The target is a Rho termination protein from Desulfovibrionaceae, possibly a single domain of it: MSEEVKEISFEELELTKPLEKMTTKELRELCIAKLPMITGASGKDKDEIVAAIKELFGIEDEVTVSPYKQQIAELKKQIRALRADKEKVEERVVRDRIRRKINKLKKRTRKLAKTA

The starting binder is a 122-residue nanobody: QVQLQESGGGLVQAGGSLRLSCAASGNFPRIISYGWYRQAPGKEREFVAGIAGLTITDYADSVKGRFTISRDNAKNTVYLQMNSLKPEDTAVYYCAVSFRVALGPNANWDYWGQGTQVTVSS

Structure prediction before any mutation:
Amino acid sequence: MSEEVKEISFEELELTKPLEKMTTKELRELCIAKLPMITGASGKDKDEIVAAIKELFGIEDEVTVSPYKQQIAELKKQIRALRADKEKVEERVVRDRIRRKINKLKKRTRKLAKTA
Amino acid sequence: QVQLQESGGGLVQAGGSLRLSCAASGNFPRIISYGWYRQAPGKEREFVAGIAGLTITDYADSVKGRFTISRDNAKNTVYLQMNSLKPEDTAVYYCAVSFRVALGPNANWDYWGQGTQVTVSS
Repeated sequence: MSEEVKEISFEELELTKPLEKMTTKELRELCIAKLPMITGASGKDKDEIVAAIKELFGIEDEVTVSPYKQQIAELKKQIRALRADKEKVEERVVRDRIRRKINKLKKRTRKLAKTA
Repeated sequence: QVQLQESGGGLVQAGGSLRLSCAASGNFPRIISYGWYRQAPGKEREFVAGIAGLTITDYADSVKGRFTISRDNAKNTVYLQMNSLKPEDTAVYYCAVSFRVALGPNANWDYWGQGTQVTVSS
């Protein structure tokens, strides 16, 4: 078996999910099978393997710039809490106030997702 | 539509050093791999060094420990630092680029440079 050259593009890795969603075991197996030029994968943790693959293929990290991802997650948590509160209230005026708060948060979430 | 321009060749005494550069210009996707090859008169072109990404390198046994490949992605440029030069290093040196990971002597390359002469005298 020839071990001299492995020519491969990122698309030929045939990923079924983003690198960030792969387990350490899956990432190590990927390197062994398709990216043997990345040595020491068995001693690397997940973040190190992902960084090595991204550096190799010139993939910039678009983790939506970490600050925005956290803000979006927090807003979504608040929306879920308000929806639960709305389900407990029958007074129309109070339900309308909660609904408007939800809509404002949804608008802000969409704006942050667009910016990312 | 990549144009590759080697530079840094010349005449040097045995034991000396040279640094080759190869700059890529034109309209192209990100260059993933660079290679250096050389061809002495009457011989076949042979692999010297390759780099994929910033840190994954490969060297021919005859140059390992003496030559170092590196790259500057902002300039789309690959370098070959050649130390402890020997008369048998005399050759035309060619750079090559690939838009895929490509390492080792049998890699396929998308574009090649025109070459630069390196002459090492005794």

Residues are numbered sequentially along each chain, not by an antibody scheme. The target site combines an acidic N-terminal stretch, a loop carrying Met37, and a helix end formed by Glu55, Leu56 and Phe57. The binder's CDR3 lies along the acidic stretch, while CDR1 and CDR2 meet the helix end. All structures and effects come from computational prediction, with no laboratory measurement. Each variant is compared with its template, the best design so far.

Against the template, the variant with glycine 53 to lysine, leucine 54 to isoleucine, threonine 55 to proline and leucine 103 to phenylalanine loses on predicted affinity. In the template, the three CDR2 residues lie beside target Glu55, and Leu103 rests against target Met37. The variant has no reliable placement, so the loss cannot be traced to one contact.

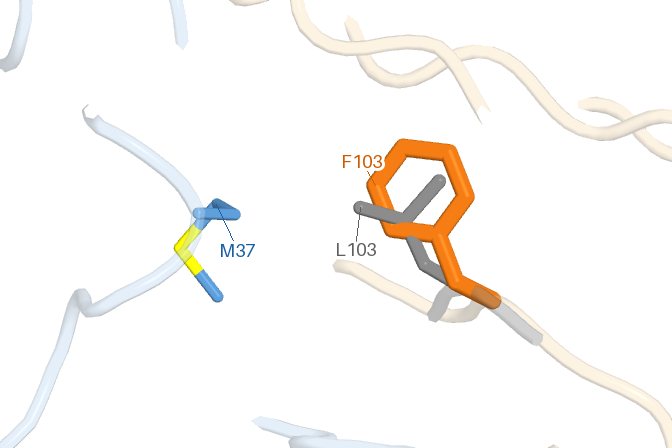
Leucine 103 to phenylalanine is overlaid on the template's pose, with the old side chain gray, the new one orange and target Met37 blue. Each close-up shows one of several predicted models, with close polar atoms joined by dashes; the text goes by what most predictions agree on, which may be fewer bonds.

After leucine 54 to isoleucine and glycine 104 to glutamine, the binder is expected to lose affinity. Leu54 originally lies against target Glu55 and hydrogen-bonds to it through the backbone, while Gly104 grazes target Val5. Either mutation could restrict the shape of its loop, but the new binding mode is too uncertain to confirm this.

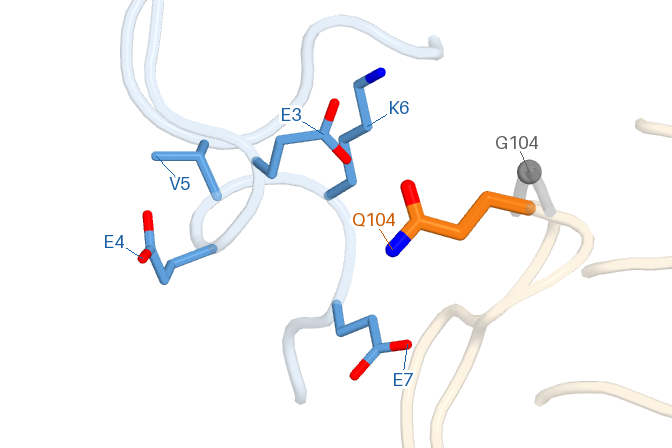
Glycine 104 to glutamine is shown beside target residues Glu3 to Glu7.

For glycine 53 to serine with leucine 103 to phenylalanine, the prediction is weaker binding. Gly53 sits at the edge of target Glu55 and Leu56, and Leu103 covers target Met37. Both mutations add bulk that may fit poorly, although no dependable complex emerges to show where.

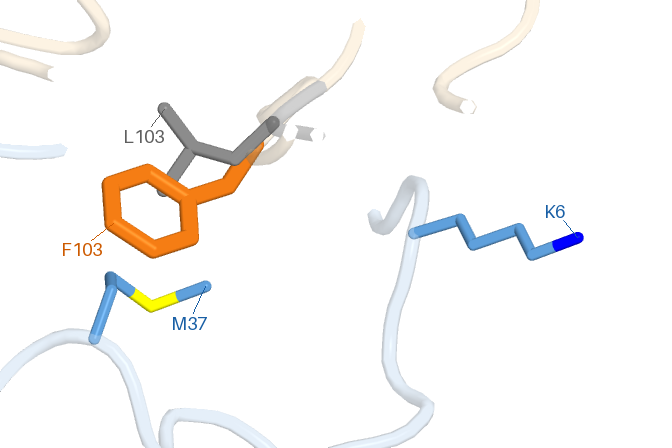
Leucine 103 to phenylalanine appears with target Lys6 and Met37.

Consider arginine 100 to glycine with asparagine 108 to serine. The pair is predicted to hurt binding. Arg100 forms a salt bridge with target Glu12, and both original residues hydrogen-bond to target Glu7. The variant cannot be placed with confidence, plausibly because the shorter residues lack the charge and reach that suit this acidic stretch.

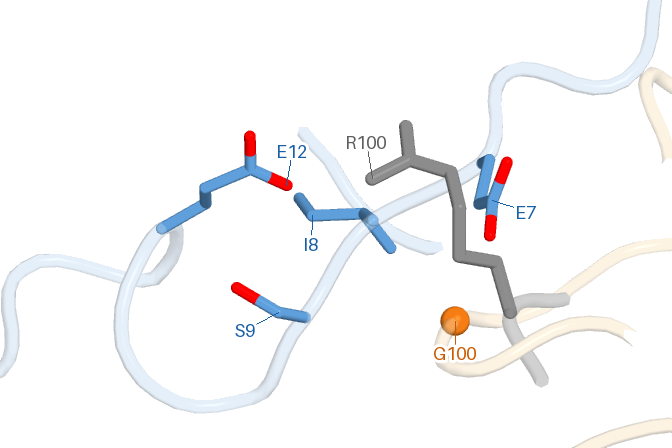
Arginine 100 to glycine is shown with target Glu7, Ile8, Ser9 and Glu12.

The next variant carries alanine 52 to phenylalanine and asparagine 106 to serine, and the predicted effect is enhanced binding. Phe52 gives up alanine's faint contact with target Leu56, and Ser106 only skims target Val5 and Glu7, so direct contacts do not explain the gain. The binder shifts, however: Leu54 now bonds backbone to backbone with target Glu55 and meets target Gly58, Arg30 moves from target Gly58 to Ile59, and Ile56 leaves target Met37. The benefit may come from this reseating. Both mutations enter the template.

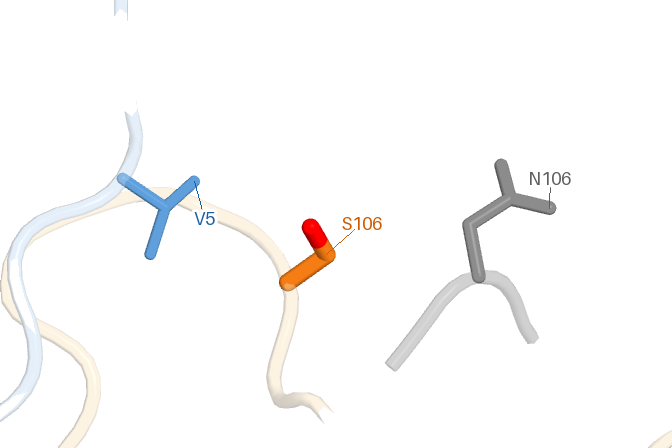
Asparagine 106 to serine is shown near target Val5, with the old binder overlaid on the new pose.

Against this template, the variant with isoleucine 32 to valine and isoleucine 56 to valine wins on modelled affinity. Each side chain loses a carbon but stays hydrophobic and branched. Val32 still rests on target Phe57, and Val56 still only brushes target Glu55, so the contacts leave the gain unexplained. Both valines are carried forward.

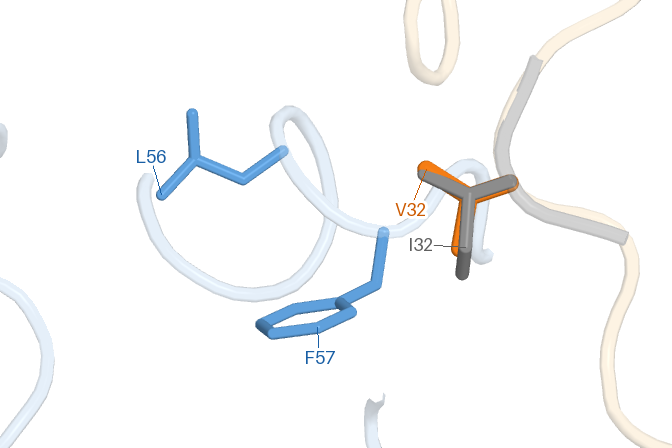
Isoleucine 32 to valine appears beside target Leu56 and Phe57.

After valine 32 to isoleucine and leucine 54 to phenylalanine, the binder is expected to show about the same affinity as the template. Leu54 lies across target Glu55, Gly58, Ile59 and Glu60, whereas Phe54, in a shifted pose, covers target Phe57 and Gly58 and bonds to the backbone of target Leu56. Arg30 gains hydrogen bonds to the target backbone and Val56 reaches target Met37, but Thr55 loses its bonds to target Glu55 and Ile32 scarcely meets target Phe57. These changes may cancel, and the template is kept.

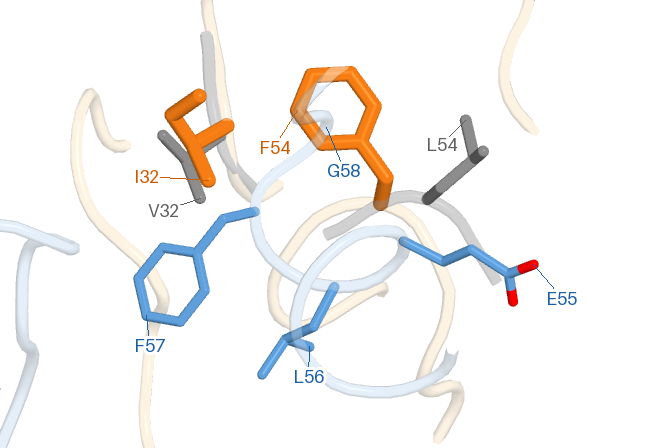
Leucine 54 to phenylalanine and valine 32 to isoleucine are shown with target Glu55 to Gly58, the old binder overlaid on the new pose.

For leucine 54 to lysine with threonine 55 to arginine, the computed result is worse. Both new side chains form salt bridges with target Glu55. However, Lys54 lacks leucine's contact with target Gly58, Ile59 and Glu60, and Arg55 lacks threonine's hydrogen bonds. Charge pairing apparently does not repay those losses.

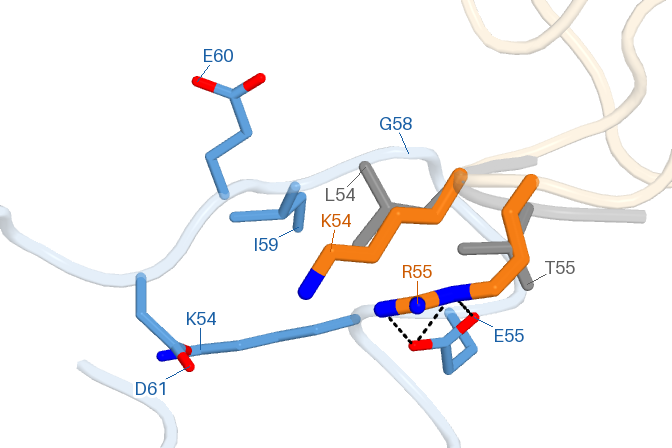
Leucine 54 to lysine and threonine 55 to arginine are drawn with target residues including Glu55, Gly58, Ile59 and Glu60.

Consider threonine 55 to asparagine with arginine 100 to glutamine. This combination is predicted to hurt binding severely. In the template, Thr55 hydrogen-bonds to target Glu55, and Arg100 lies along target Glu7, Ile8 and Ser9, now pairing its charge with Glu7. Neutral glutamine cannot form that salt bridge, a possible reason why no credible pose is found.

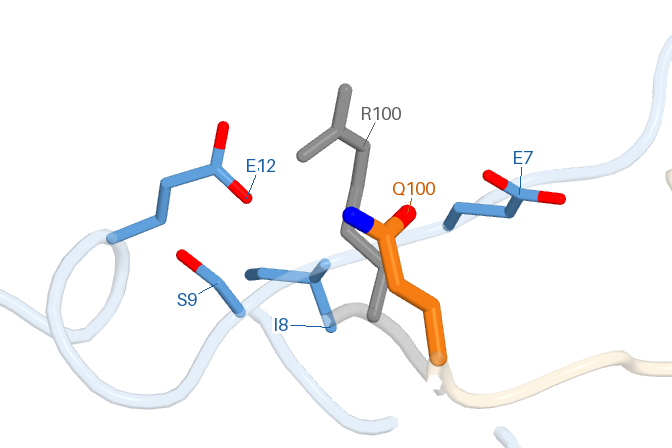
Arginine 100 to glutamine appears with target Glu7, Ile8, Ser9 and Glu12.

Another variant pairs valine 32 to glutamate with glycine 104 to proline, and the predicted effect is greatly reduced binding. Val32 contacts target Phe57, while Gly104 has no lasting partner. A charge beside that aromatic ring is probably costly, and proline may distort CDR3, but the variant's position is unresolved.

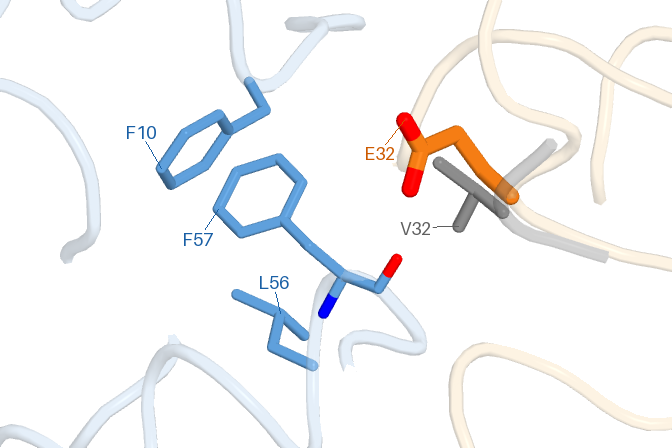
Valine 32 to glutamate is shown with target Phe10, Leu56 and Phe57.

Against the template, the variant with valine 56 to isoleucine and arginine 100 to proline loses heavily on predicted affinity. No trustworthy complex results. Val56 is peripheral, and earlier templates accommodate isoleucine there, so suspicion falls on proline, which removes the charge facing target Glu7 and constrains the backbone.

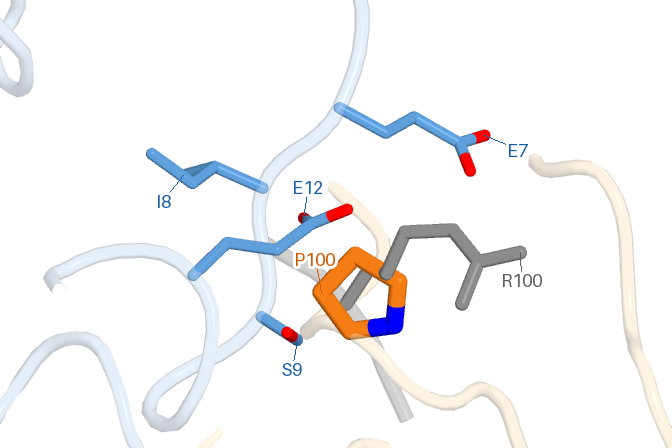
Arginine 100 to proline is overlaid on the template's pose beside target Glu7, Ile8, Ser9 and Glu12.

After valine 32 to isoleucine, leucine 54 to lysine, valine 56 to isoleucine and arginine 100 to glycine, a large loss in affinity is expected. The variant gives up both Leu54 at the target's helix end and the Arg100 salt bridge to target Glu7. Weakening both regions together may explain why it lacks a reliable placement.

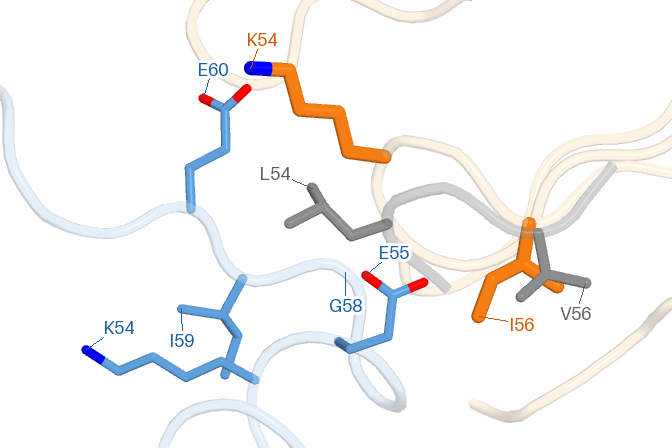
Leucine 54 to lysine and valine 56 to isoleucine are overlaid on the template's pose near target Glu55 and Gly58 to Glu60.

For leucine 54 to tyrosine, threonine 55 to asparagine, leucine 103 to valine and alanine 107 to arginine, the prediction is far weaker binding. Tyr54 loses contact with target Ile59, and Asn55 keeps the backbone hydrogen bond to target Glu55 but not the side-chain one. Leu103 spans target Val5, Lys6, Glu7 and Met37, whereas Val103 sits on target Pro36 and Met37 and bonds to the backbone of target Lys6. Position 107 stays clear of the target. Thinner packing may contribute, but no mutation is isolated.

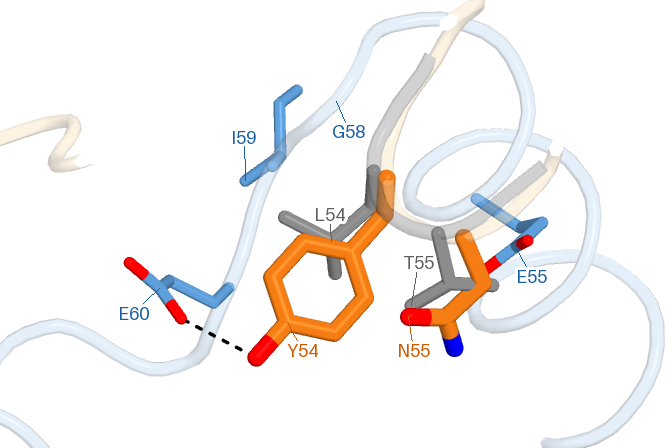
Leucine 54 to tyrosine and threonine 55 to asparagine appear with target Glu55 and Gly58 to Glu60, the old binder overlaid on the new pose.

Consider glycine 53 to histidine, leucine 54 to valine, leucine 103 to tyrosine and glycine 104 to valine. Together they sharply weaken predicted binding. Gly53 skims target Glu55 to Gly58, where histidine may lack room, and both leucines make broad contacts that their replacements may not reproduce. Without a dependable pose, these causes cannot be separated.

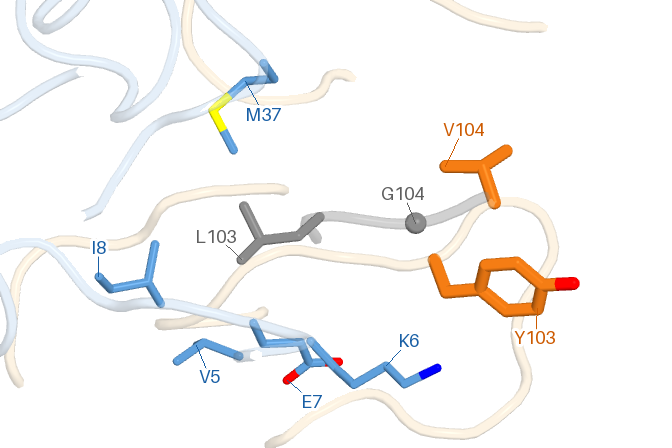
Leucine 103 to tyrosine and glycine 104 to valine are overlaid on the template's pose beside target Val5 to Ile8 and Met37.

With isoleucine 31 to tyrosine and phenylalanine 99 to tyrosine, the predicted effect is much reduced binding. Ile31 only grazes target Phe57, as Phe99 does target Ser9. The variant's binding mode is uncertain, and such light contacts do not account for so large a loss.

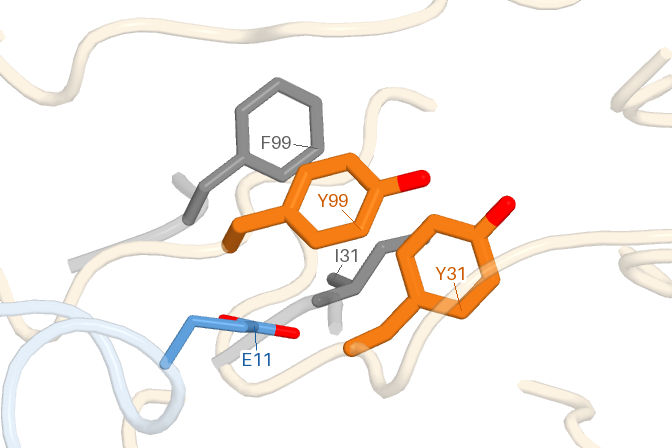
Isoleucine 31 to tyrosine and phenylalanine 99 to tyrosine are shown with target Glu11.

Against the template, the variant with isoleucine 31 to valine and leucine 54 to isoleucine loses by a wide margin on computed affinity. Val31 still brushes target Phe57, and Ile54 keeps the backbone bond to target Glu55 but misses target Ile59. Binder Asn73 and Leu103 even gain contacts with target Glu60 and Ile8, respectively. The size of the loss remains unexplained.

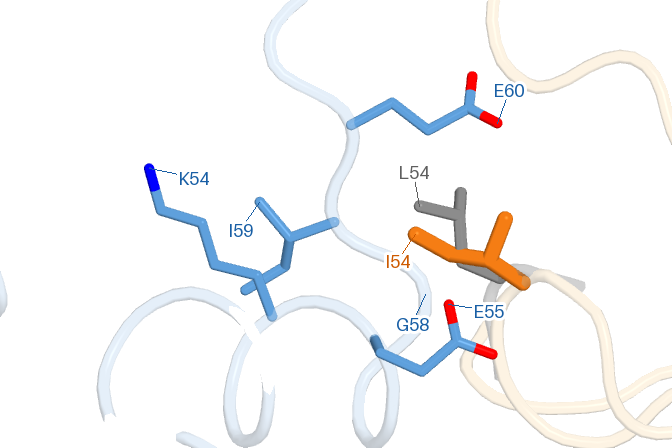
Leucine 54 to isoleucine appears with target residues including Glu55, Gly58, Ile59 and Glu60.

After glycine 53 to valine and threonine 55 to leucine, the binder is expected to show a steep loss in affinity. Valine adds bulk close to the target's helix end, and leucine lacks the hydroxyl that threonine offers target Glu55. Either could unseat CDR2, although the variant cannot be positioned reliably.

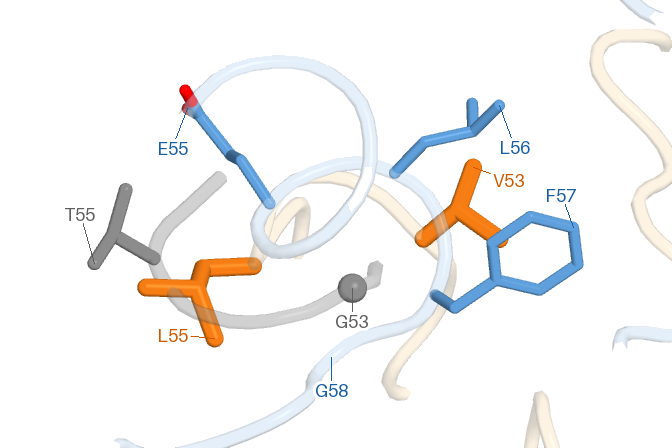
Glycine 53 to valine and threonine 55 to leucine are shown beside target Glu55 to Gly58.

For valine 56 to histidine with valine 101 to phenylalanine, the computed result is worse. His56 remains at the fringe of target Glu55. Phe101 keeps the backbone bond to target Ile8 and the contact with target Leu56, but trades target Phe57 for Met37. This suggests that compact valine fits the hydrophobic patch better, though histidine may also contribute.

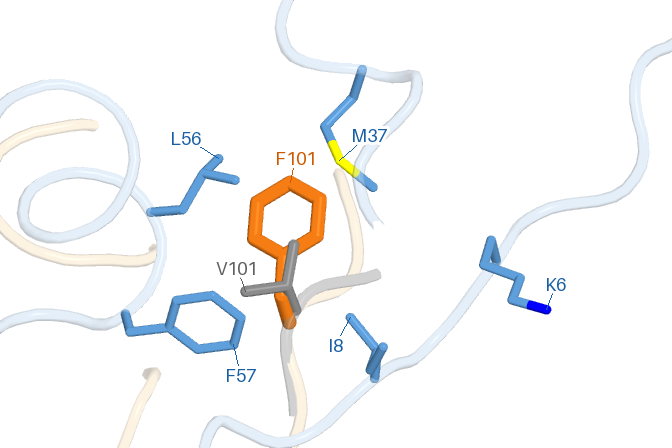
Valine 101 to phenylalanine appears among target Lys6, Ile8, Met37, Leu56 and Phe57.

Consider leucine 54 to phenylalanine, alanine 102 to valine, glycine 104 to glutamate and serine 106 to asparagine. The set is predicted to help binding. The pose shifts, and Phe54 covers target Leu56, Phe57 and Gly58, its backbone bond moving from target Glu55 to Leu56. Glu104 reaches target Lys6, despite the like charge of target Glu4 nearby, while Val102 and Asn106 make only glancing contacts. Arg30 leaves target Ile59 to bond with the target backbone at Phe57 and Gly58, and Val56 meets target Met37. Val32 loses its packing against target Phe57, and Thr55 its backbone bond to target Glu55. Because the earlier Phe54 variant only ties, the gain probably depends on the accompanying residues. All four mutations are retained.

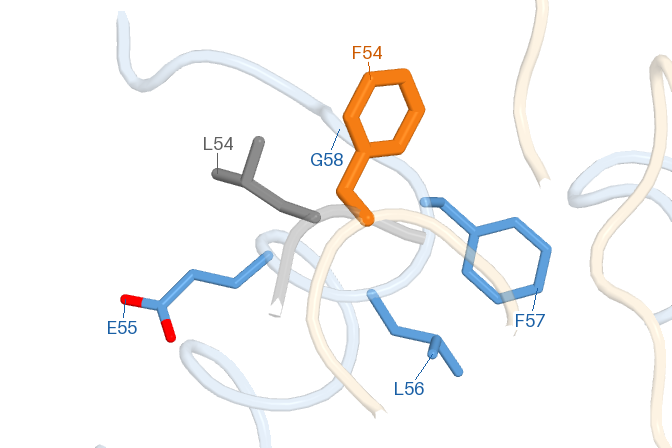
Leucine 54 to phenylalanine is shown with target Glu55 to Gly58, the old binder overlaid on the new pose.

This variant is the best design overall, with a confidently modelled interface and far better predicted binding than the starting nanobody. It differs from the start at Val32, Phe52, Phe54, Val56, Val102 and Glu104, position 106 having returned to asparagine.

Its sequence is: QVQLQESGGGLVQAGGSLRLSCAASGNFPRIVSYGWYRQAPGKEREFVAGIFGFTVTDYADSVKGRFTISRDNAKNTVYLQMNSLKPEDTAVYYCAVSFRVVLEPNANWDYWGQGTQVTVSS

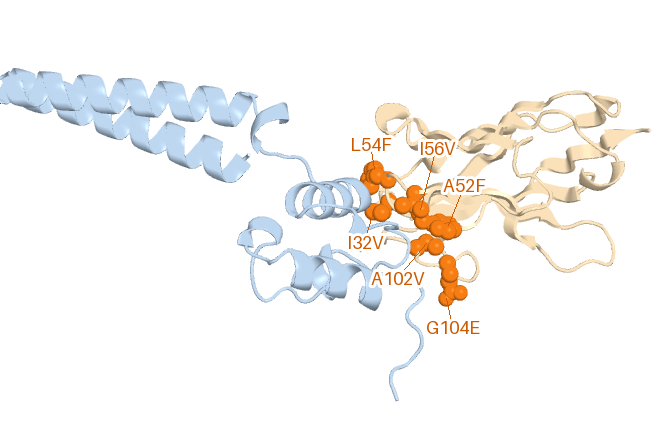
The final complex is shown with the target pale blue, the binder pale orange and the side chains that differ from the start as orange spheres.

The predictions favor a binder that holds both the target's acidic stretch and its hydrophobic helix end. In CDR3, this means a long, positive Arg100 facing target Glu7 and Glu12, supported by hydrogen bonds from polar Asn108. A compact Val101 pairs with the backbone of target Ile8 while touching target Leu56 and Phe57, and an aliphatic Leu103 bridges the N-terminal stretch and target Met37. At the helix end, the favored binder has a minimal Gly53, leucine or phenylalanine at position 54, a small polar Thr55 beside target Glu55 and a small hydrophobic Val56, with Arg30 bonding to the target backbone.

The predictions disfavor every variant that replaces binder Ile31, Gly53, Thr55, Arg100 or Leu103. They also argue against beta-branched residues at binder position 54, an acid at 32, a large ring at 101, and trading CDR2 packing for salt bridges to target Glu55. Since every variant combines mutations, these preferences for individual positions remain inferences.